Student: What surface does this nanobody cover on its target, an outer membrane lipoprotein-sorting protein from Chthonomonas?

Tutor: A largely hydrophobic face of β-strands, with neighbouring loops and the C-terminal tail. The structures and changes in binding described here are all computed, and none is measured.

Student: The target sequence is: MQKSFQKWLIGGLAASGLVLCISSRAQTATQILNRVIQRYTALHSYEASYLMTEQVGQMGQLQLKMTLKSIPKERKVYVVTEPTGSGTGQLAMGAAFAQTESVSDGKDVYIYYKALNSYMKRSLQDTTTQFGGLGQFAGGIVDINQLKKLGAKLKLLPSSSFAGHPTYVILMTLHAPQPGVPPVSTKIYIDKATYKVLGSVSLVQAQGLAVTTTMKLLSEKLNPDLPESIFHFTPPPGAKEVQGMPGMTTVGPPQIGAPPQNTKP

The starting nanobody is: QVKLQESGGGLVQPGESLTLSCAVSVRFFGGNSMGWYRQAPGKQREMVASITSYGLTNYLDSVKGRFTVSRDNTKNTVKLQMNSLKPEDTAIYYCNAIQAFPIFNENYWGQGTQVTVSS

Predicted starting complex, target first:
């Protein structure tokens, strides 16, 4: 009894201690994402670069390199996007409109389109304007409870390797509360050691059209010294302010909060 | 300032058709999603139809086959063709637009247009 029980207890104490530790080690997708958010919100400043690839059915592919610098607590963001020249099809024909400089000074947001020598200005106090794309990504997932209210479901998938690192893999599936709205699914690859987001893959499928967006972290710096001047937009010579811009805007992570919330006009 | 303006609502008999139109006050191209929502008295607002900048359409199941959403990017308009109208389709219909930019999004609503189908 003791010899067989002790063999079971030695393996079982490791397993029982592991079962109790598994209960305390078994993180939910929500707990993991909260650790990601905490990592970002603890920073004074942030710098990163990304490779983003968007594939749209038969319309082709667009690939962008994006560089982000931010002071999140002050709502200051600087993002440069540049086509890599690797695009195909109809999306590649619009690649020049994806060459942009985006600036938030904490009060106003500017988007400059180099190909048109034109920019748009918006107020961050306007309820119709909110951080999205890389601005949202740099801030992490701002409010998991809000995403769940929009019908987001979080699932922890089997761990995998991404860019040579062990990762948690979280599947976020967004179903709108209205019927007929297609689901959006996003796999988020989170470094197990640091809780940084190494990349994501988003998919929207409806009526035979697939849109796949892949985002890969190339580099980051935590708490870099950032010159204040990069958060002040100065229009280039001859630049004109406009109210709306044509083109393909595939930059930034997929929108997590689509479709529009049911808010009053 | 971006504004959405709906038109084409009215009073019709069951089985009749209406075409709603939504005009955008400034030029919008690519990177936007347009949709039609409706709100009946005492009910929550619901999505009826949507169309992406890539032409991907979605419909509420109860209107599938009867309603068709389309867009004309050169005129910055979105239309909702409503055929075989039923009393249950009576609602205020709202146009909605989402425009995505590199670091922010914009979400716009129209004022609404009334559609009434006689009971």
């Amino acid at each position: 009894m003791q010899k067989s029980f002790q063999k079971w207890l030695i393996g079982g104490l490791a397993a029982s201690g592991l079962v109790l530790c598994i209960s305390s080690r078994a993180q939910t997708a929500t707990q993991i994402l909260n650790r990601v958010i905490q990592r970002y919100t603890a920073l004074h400043s942030y710098e990163a670069s990304y490779l983003m690839t968007e594939q749209v059915g038969q319309m082709g592919q667009l690939q962008l390199k994006m560089t982000l610098k931010s002071i999140p607590k002050e709502r200051k963001v600087y993002v440069v996007t540049e086509p890599t020249g690797s695009g195909t099809g109809q999306l590649a024909m619009g690649a020049a409109f994806a060459q942009t400089e985006s600036v938030s000074d904490g009060k106003d947001v500017y988007i400059y389109y180099k190909a048109l020598n034109s920019y748009m200005k918006r107020s961050l106090q306007d309820t119709t304007t909110q951080f999205g794309g890389l601005g949202q990504f740099a801030g992490g997932i701002v409010d998991i409870n809000q995403l769940k209210k929009l019908g987001a479901k979080l699932k922890l998938l089997p761990s995998s390797s991404f860019a040579g690192h062990p990762t948690y893999v979280i599947l976020m599936t967004l179903h709108a509360p209205q019927p007929g709205v297609p689901p959006v699914s996003t796999k988020i690859y989170i470094d197990k050691a640091t809780y940084k987001v190494l990349g994501s893959v988003s998919l929207v499928q409806a009526q035979g059209l697939a849109v796949t967006t892949t985002m890969k972290l190339l580099s980051e710096k935590l708490n870099p010294d950032l010159p204040e001047s990069i958060f002040h937009f100065t229009p280039p010579p001859g630049a004109k302010e406009v109210q709306g811009m044509p083109g393909m805007t595939t930059v930034g992570p997929p929108q997590i909060g689509a479709p529009p919330q049911n808010t009053k006009p | 300032q971006v504004k959405l303006q709906e038109s084409g609502g009215g009073l019709v008999q069951p089985g009749e058709s209406l075409t709603l139109s939504c005009a955008v006050s400034v030029r919008f191209f690519g990177g936007n999603s347009m949709g039609w929502y409706r709100q009946a008295p005492g009910k929550q607002r619901e999505m009826v139809a949507s169309i992406t900048s890539y032409g991907l359409t979605n419909y509420l199941d109860s209107v599938k086959g009867r309603f068709t959403v389309s867009r004309d990017n050169t005129k910055n308009t979105v239309k909702l063709q409503m055929n075989s109208l039923k009393p249950e389709d009576t609602a205020i219909y709202y146009c909605n637009a989402i425009q995505a930019f590199p670091i922010f999004n914009e979400n716009y609503w129209g004022q609404g247009t009334q559609v009434t189908v006689s009971s």

Numbering runs sequentially along each chain, without an antibody scheme. What does V26T/F104Y do? The binder's Val26, in CDR1, touches the target's Gln243, and Phe104, in CDR3, rests against the target's Val109, Ile111, Arg122 and Thr129.

Tutor: By the model, this variant is less likely to bind than its parent, the best design so far. It has no reliable pose. Both mutations add a hydroxyl, which may be costly to bury.

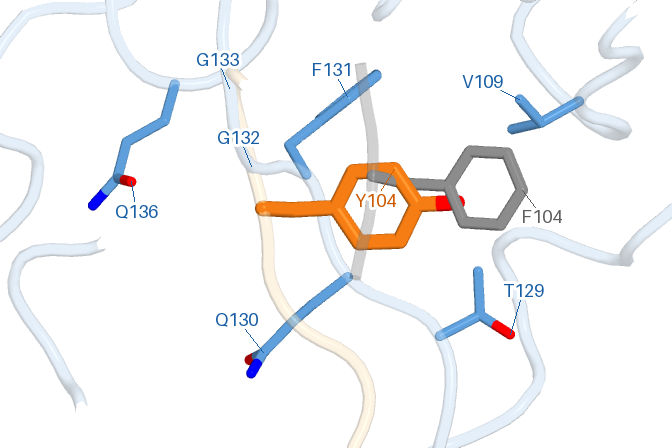
F104Y overlaid on the parent's pose near the target's Val109 and Thr129, with the old side chain gray, the new one orange and target residues blue. Dashes in these pictures mark polar contacts in a single prediction; the discussion ignores those that don't recur across predictions.

Student: And A100T/E106Q? In CDR3, Ala100 grazes the target's Gln255, while Glu106 forms a salt bridge with the target's Arg122.

Tutor: Binding becomes less likely, and the model cannot place the variant confidently. Losing the charge opposite the arginine is a plausible cause, though Thr100 may contribute.

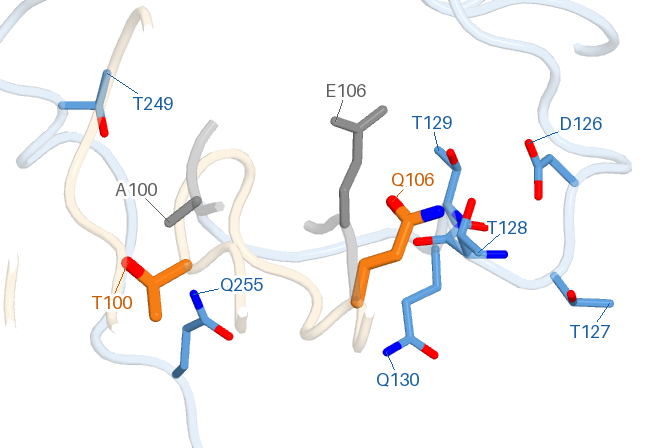
A100T/E106Q overlaid on the parent's pose near the target's Thr129 and Gln255.

Student: Y54L/Y108G? Tyr54, in CDR2, hydrogen-bonds to the target's Glu54 and touches its Val56, Met59 and Met248. Tyr108, in CDR3, meets the target's Thr128.

Tutor: The model rates it less likely to bind, with no dependable pose. Removing two aromatic rings probably sacrifices packing.

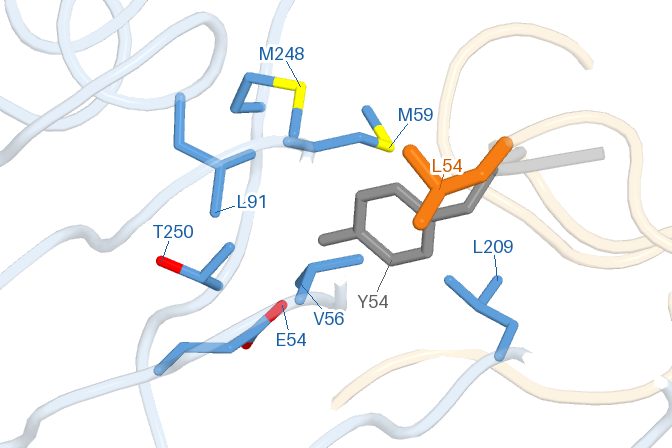
Y54L overlaid on the parent's pose near the target's Glu54, Val56 and Met59.

Student: What about Y54F/F104Y, removing the hydroxyl that meets the target's Glu54 and adding one near its Val109?

Tutor: This too is predicted less likely to bind, and its placement is uncertain. Tyr104 appears in two such variants, making it a suspect, though never in isolation.

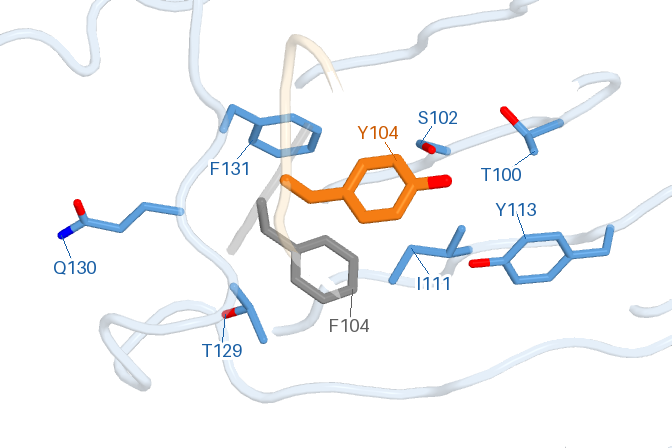
F104Y near the target's Ile111, Thr129 and Phe131.

Student: N58S? Asn58, in CDR2, only brushes the target's Gln207.

Tutor: By the model it is more likely to bind, and it becomes the parent. Ser58 makes no lasting contact, but the pose shifts: the binder's Val26, Phe29 and Ile103 reach the target's Gly244, Met248 and Val103, respectively, while Ile103 leaves Val77. The smaller residue may let the binder settle differently.

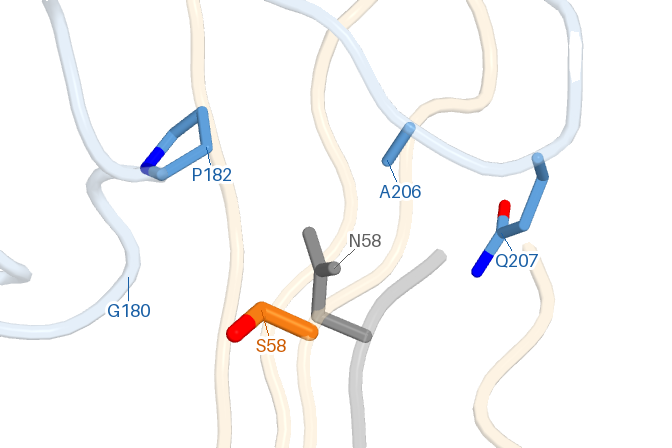
N58S near the target's Pro182 and Gln207.

Student: F104P replaces the ring lying against the target's Val109, Ile111, Arg122 and Thr129. What happens?

Tutor: The modelled chance of binding falls sharply, and no convincing pose emerges. Proline probably leaves that patch uncovered and distorts a stretch whose backbone pairs with the target.

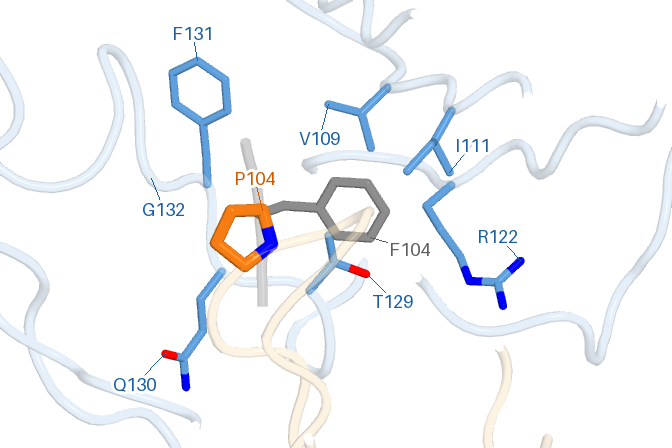
F104P overlaid on the parent's pose near the target's Val109, Ile111 and Arg122.

Student: And F29W/F104L? Phe29, in CDR1, touches the target's Met248, and Phe104 has those same partners.

Tutor: It is about as likely to bind, by the model, so the parent stays. In a shifted pose, Trp29 meets the target's Pro246, while Leu104 keeps the ring's partners and adds the target's Phe131. Hydrophobic bulk may matter more than aromaticity at 104.

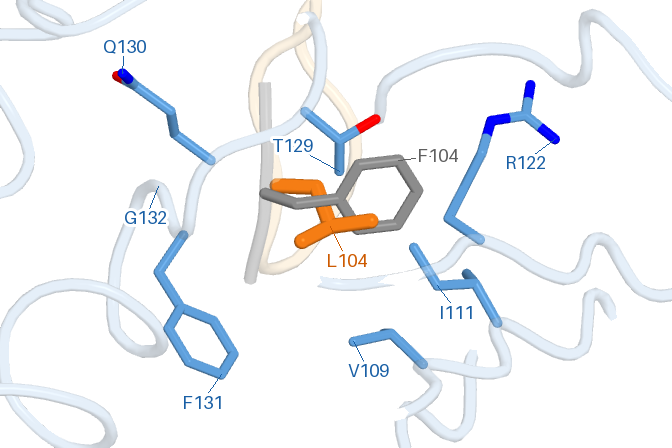
F104L near the target's Val109, Ile111 and Phe131.

Student: Y54L/I103L? Tyr54 now contacts the target's Glu54, Val56 and Val211. Ile103, in CDR3, sits against the target's Val79, Ser102, Val103 and Ser104, with a backbone hydrogen bond to Gly132.

Tutor: The model finds it far less likely to bind. The pose moves, and Leu54 keeps only the target's Val211. Leu103 largely changes partners and loses its backbone bond, as does the binder's Asn107 with the target's Thr128. Disrupted pairing, lost packing at 54, or both could be responsible.

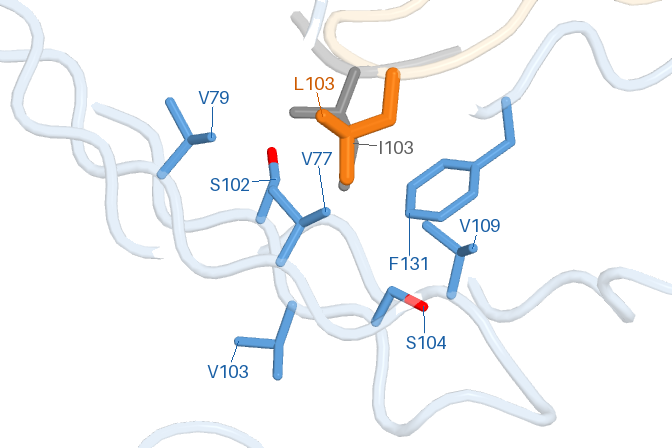
I103L near the target's Val77, Ser102 and Phe131.

Student: L56I/E106D? Leu56, in CDR2, touches the target's Ala206 and Leu209. Glu106 has its salt bridge and a hydrogen bond to the target's Thr129.

Tutor: This pair is more likely to bind, by the model, and is carried forward. Ile56 lies against the target's Pro182 and Leu209. Asp106 keeps both polar links, and the binder's Tyr108 gains a hydrogen bond to the target's Arg122. The shorter acid may position the arginine better, but either mutation could deserve credit.

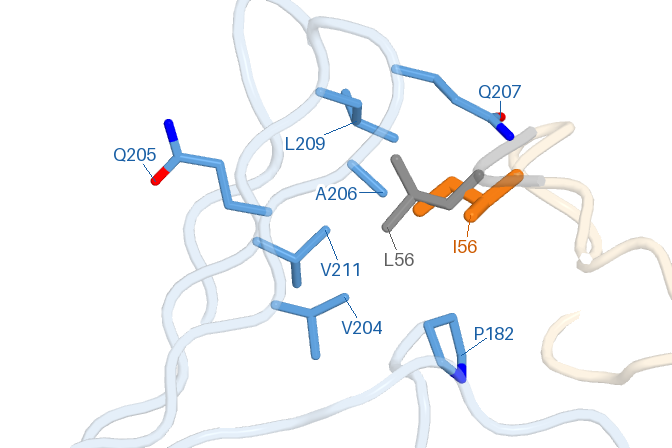
L56I near the target's Pro182, Ala206 and Leu209.

Student: P102L/N107Q? These CDR3 residues make backbone hydrogen bonds to the target's Leu134 and Thr128, respectively, and Pro102 also touches its Ile111.

Tutor: Predicted binding becomes much less likely. Both bonds survive, but Leu102 turns toward the target's Met66 and Val79. The binder shifts, losing Val26's contacts and Thr57's backbone bond to the target's Gln207. Proline's rigidity may help set the loop's angle.

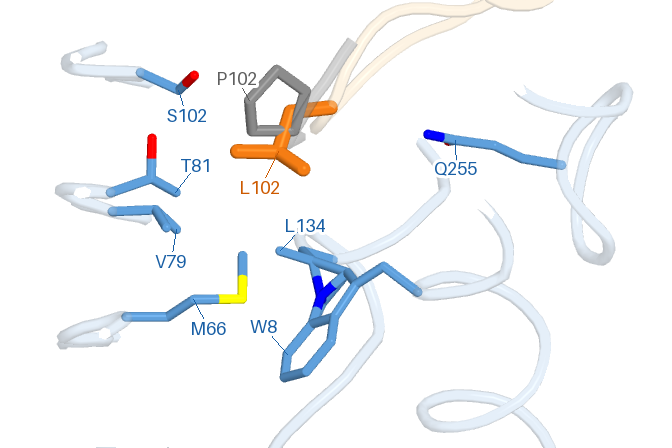
P102L near the target's Met66, Val79 and Leu134.

Student: S50P/D106Y? Ser50, in CDR2, skims the target's Gly180, and Asp106 holds its Arg122 and Thr129.

Tutor: That variant is far less likely to bind, by the model, and lacks a trustworthy pose. Tyrosine cannot make the salt bridge, and proline may disturb the binder's own strand.

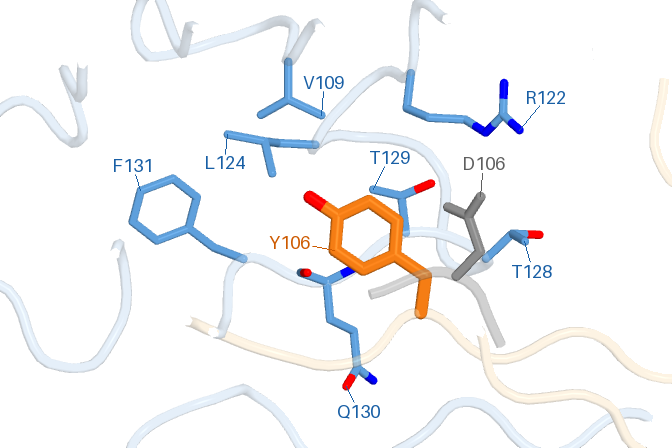
D106Y overlaid on the parent's pose near the target's Arg122 and Thr129.

Student: A100Y/N105T? Ala100 has no steady partner. Asn105, also in CDR3, hydrogen-bonds to the target's Gln255 and pairs with the backbone of its Gln130.

Tutor: The model makes binding more likely, so both mutations stay. Tyr100 reaches the target's Gln255 and Pro260, and Thr105 also touches Pro260 while keeping the backbone bond. Together they seem to give the proline-rich tail a surface to rest on.

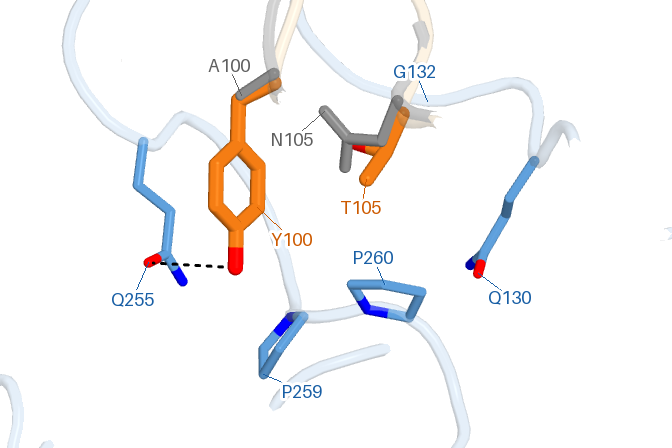
A100Y/N105T near the target's Gln130, Gln255 and Pro260.

Student: T57I? Thr57, in CDR2, hydrogen-bonds to the target's Gln207 through both backbone and side chain.

Tutor: The predicted likelihood of binding hardly moves, and the parent is kept. Ile57 retains the backbone bond. The hydroxyl may be dispensable, or small packing gains elsewhere may offset its loss.

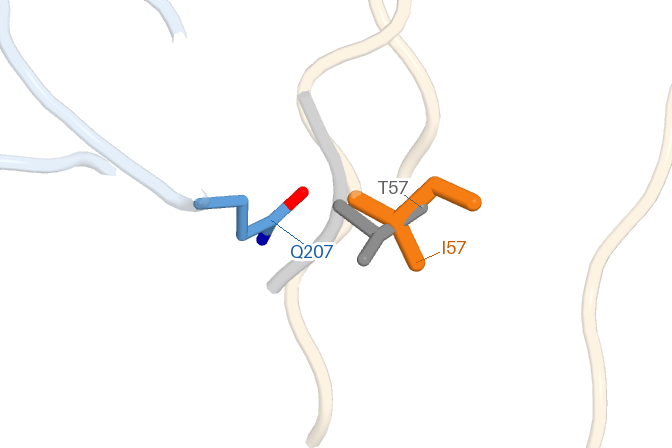
T57I beside the target's Gln207.

Student: Y100T/F101L? Tyr100 lies on the target's Gln255 and Pro260, and neighbouring Phe101 on its Ile111 and Met120.

Tutor: By the model, binding is much less likely. The pose shifts and Thr100 touches only the target's Pro253, while Leu101 keeps its partners. That points toward lost tail packing, although leucine might also cover its patch less well.

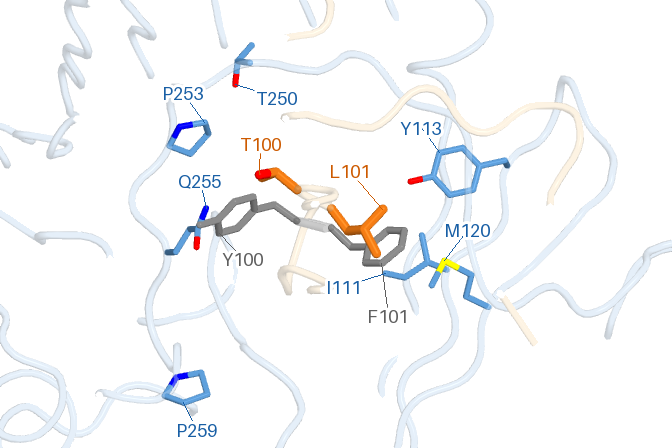
Y100T/F101L near the target's Ile111, Met120 and Gln255.

Student: Y54I/D106Q? Tyr54 contacts the target's Glu54, Val56, Met59 and Val211, and Asp106 still binds its Arg122 and Thr129 in the model.

Tutor: The computed chance of binding drops steeply. In an altered pose, Ile54 meets the target's Gln58 and Met59, and Gln106 hydrogen-bonds to the backbone of its Pro246 instead. Two likely anchors are lost together.

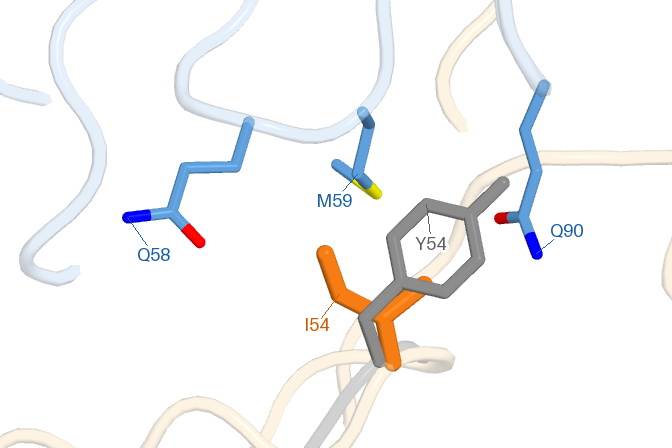
Y54I near the target's Gln58 and Met59, with the parent laid onto the new pose.

Student: F29G/S53N? Phe29 now touches the target's Phe97, Tyr113, Met248 and Val251, while Ser53, in CDR2, has no stable contact.

Tutor: This variant is more likely to bind, by the model, and takes over as parent. Gly29 only grazes the target's tail, and Asn53 has no steady partner, so the contacts do not explain the gain. Perhaps glycine leaves the tail more room.

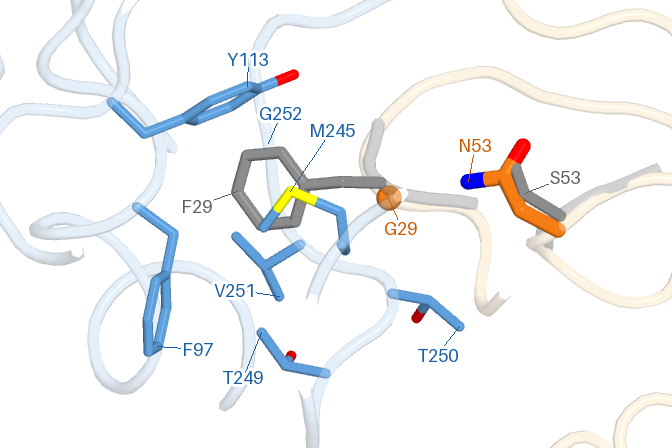
F29G/S53N near the target's Phe97, Tyr113 and Val251.

Student: Y54F/I56M? Tyr54 still hydrogen-bonds to the target's Glu54 amid hydrophobic neighbours, and Ile56 touches the target's Leu209.

Tutor: The model sees it as about equally likely to bind, so the parent stands. Phe54 loses the hydrogen bond but keeps its packing, adding the target's Leu91 and Thr250. Met56 spreads across more of the target, including Pro182, Val204 and Val211. The ring at 54 may matter more than its hydroxyl, unless methionine compensates.

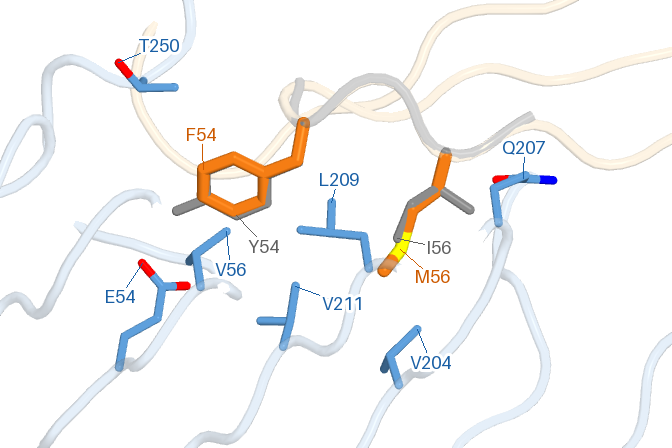
Y54F/I56M near the target's Glu54, Val56, Leu209 and Val211.

Student: Which design is best overall?

Tutor: The one carrying F29G/S53N/L56I/N58S/A100Y/N105T/E106D. It has a confidently modelled interface and is far more likely to bind than the start, by the model. Its sequence is: QVKLQESGGGLVQPGESLTLSCAVSVRFGGGNSMGWYRQAPGKQREMVASITNYGITSYLDSVKGRFTVSRDNTKNTVKLQMNSLKPEDTAIYYCNAIQYFPIFTDNYWGQGTQVTVSS

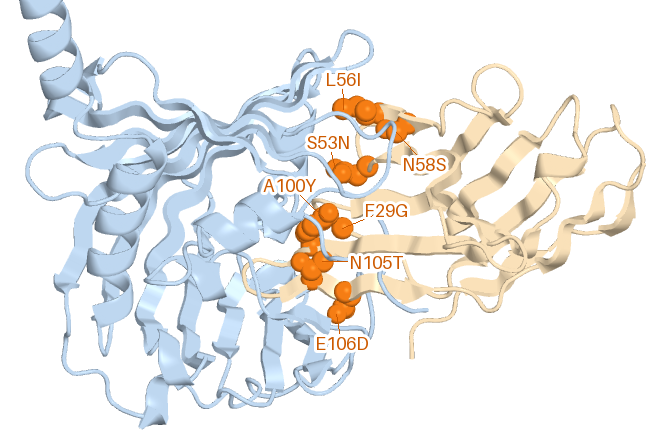
The final complex, with the target pale blue, the binder pale orange and the side chains that differ from the start as orange spheres.

Student: So what does this target want from a binder?

Tutor: The predictions favor a CDR3 whose backbone, at 102, 103, 105 and 107, pairs with the target between Thr128 and Leu134. Around it, they favor Phe101, Pro102, Ile103 and phenylalanine or leucine at 104 against the target's strands, an acid at 106 facing its Arg122, and Tyr100 with Thr105 against its tail. In CDR2, they favor an aromatic ring at 54, a hydrophobic residue at 56 beside the target's Leu209, and serine over asparagine at 58. CDR1 appears not to need a ring at 29.

They disfavor proline at 104. With less certainty, since these mutations come in pairs, they also disfavor tyrosine at 104, leucine at 102 or 103, threonine at 100, an aliphatic residue at 54 and an uncharged one at 106.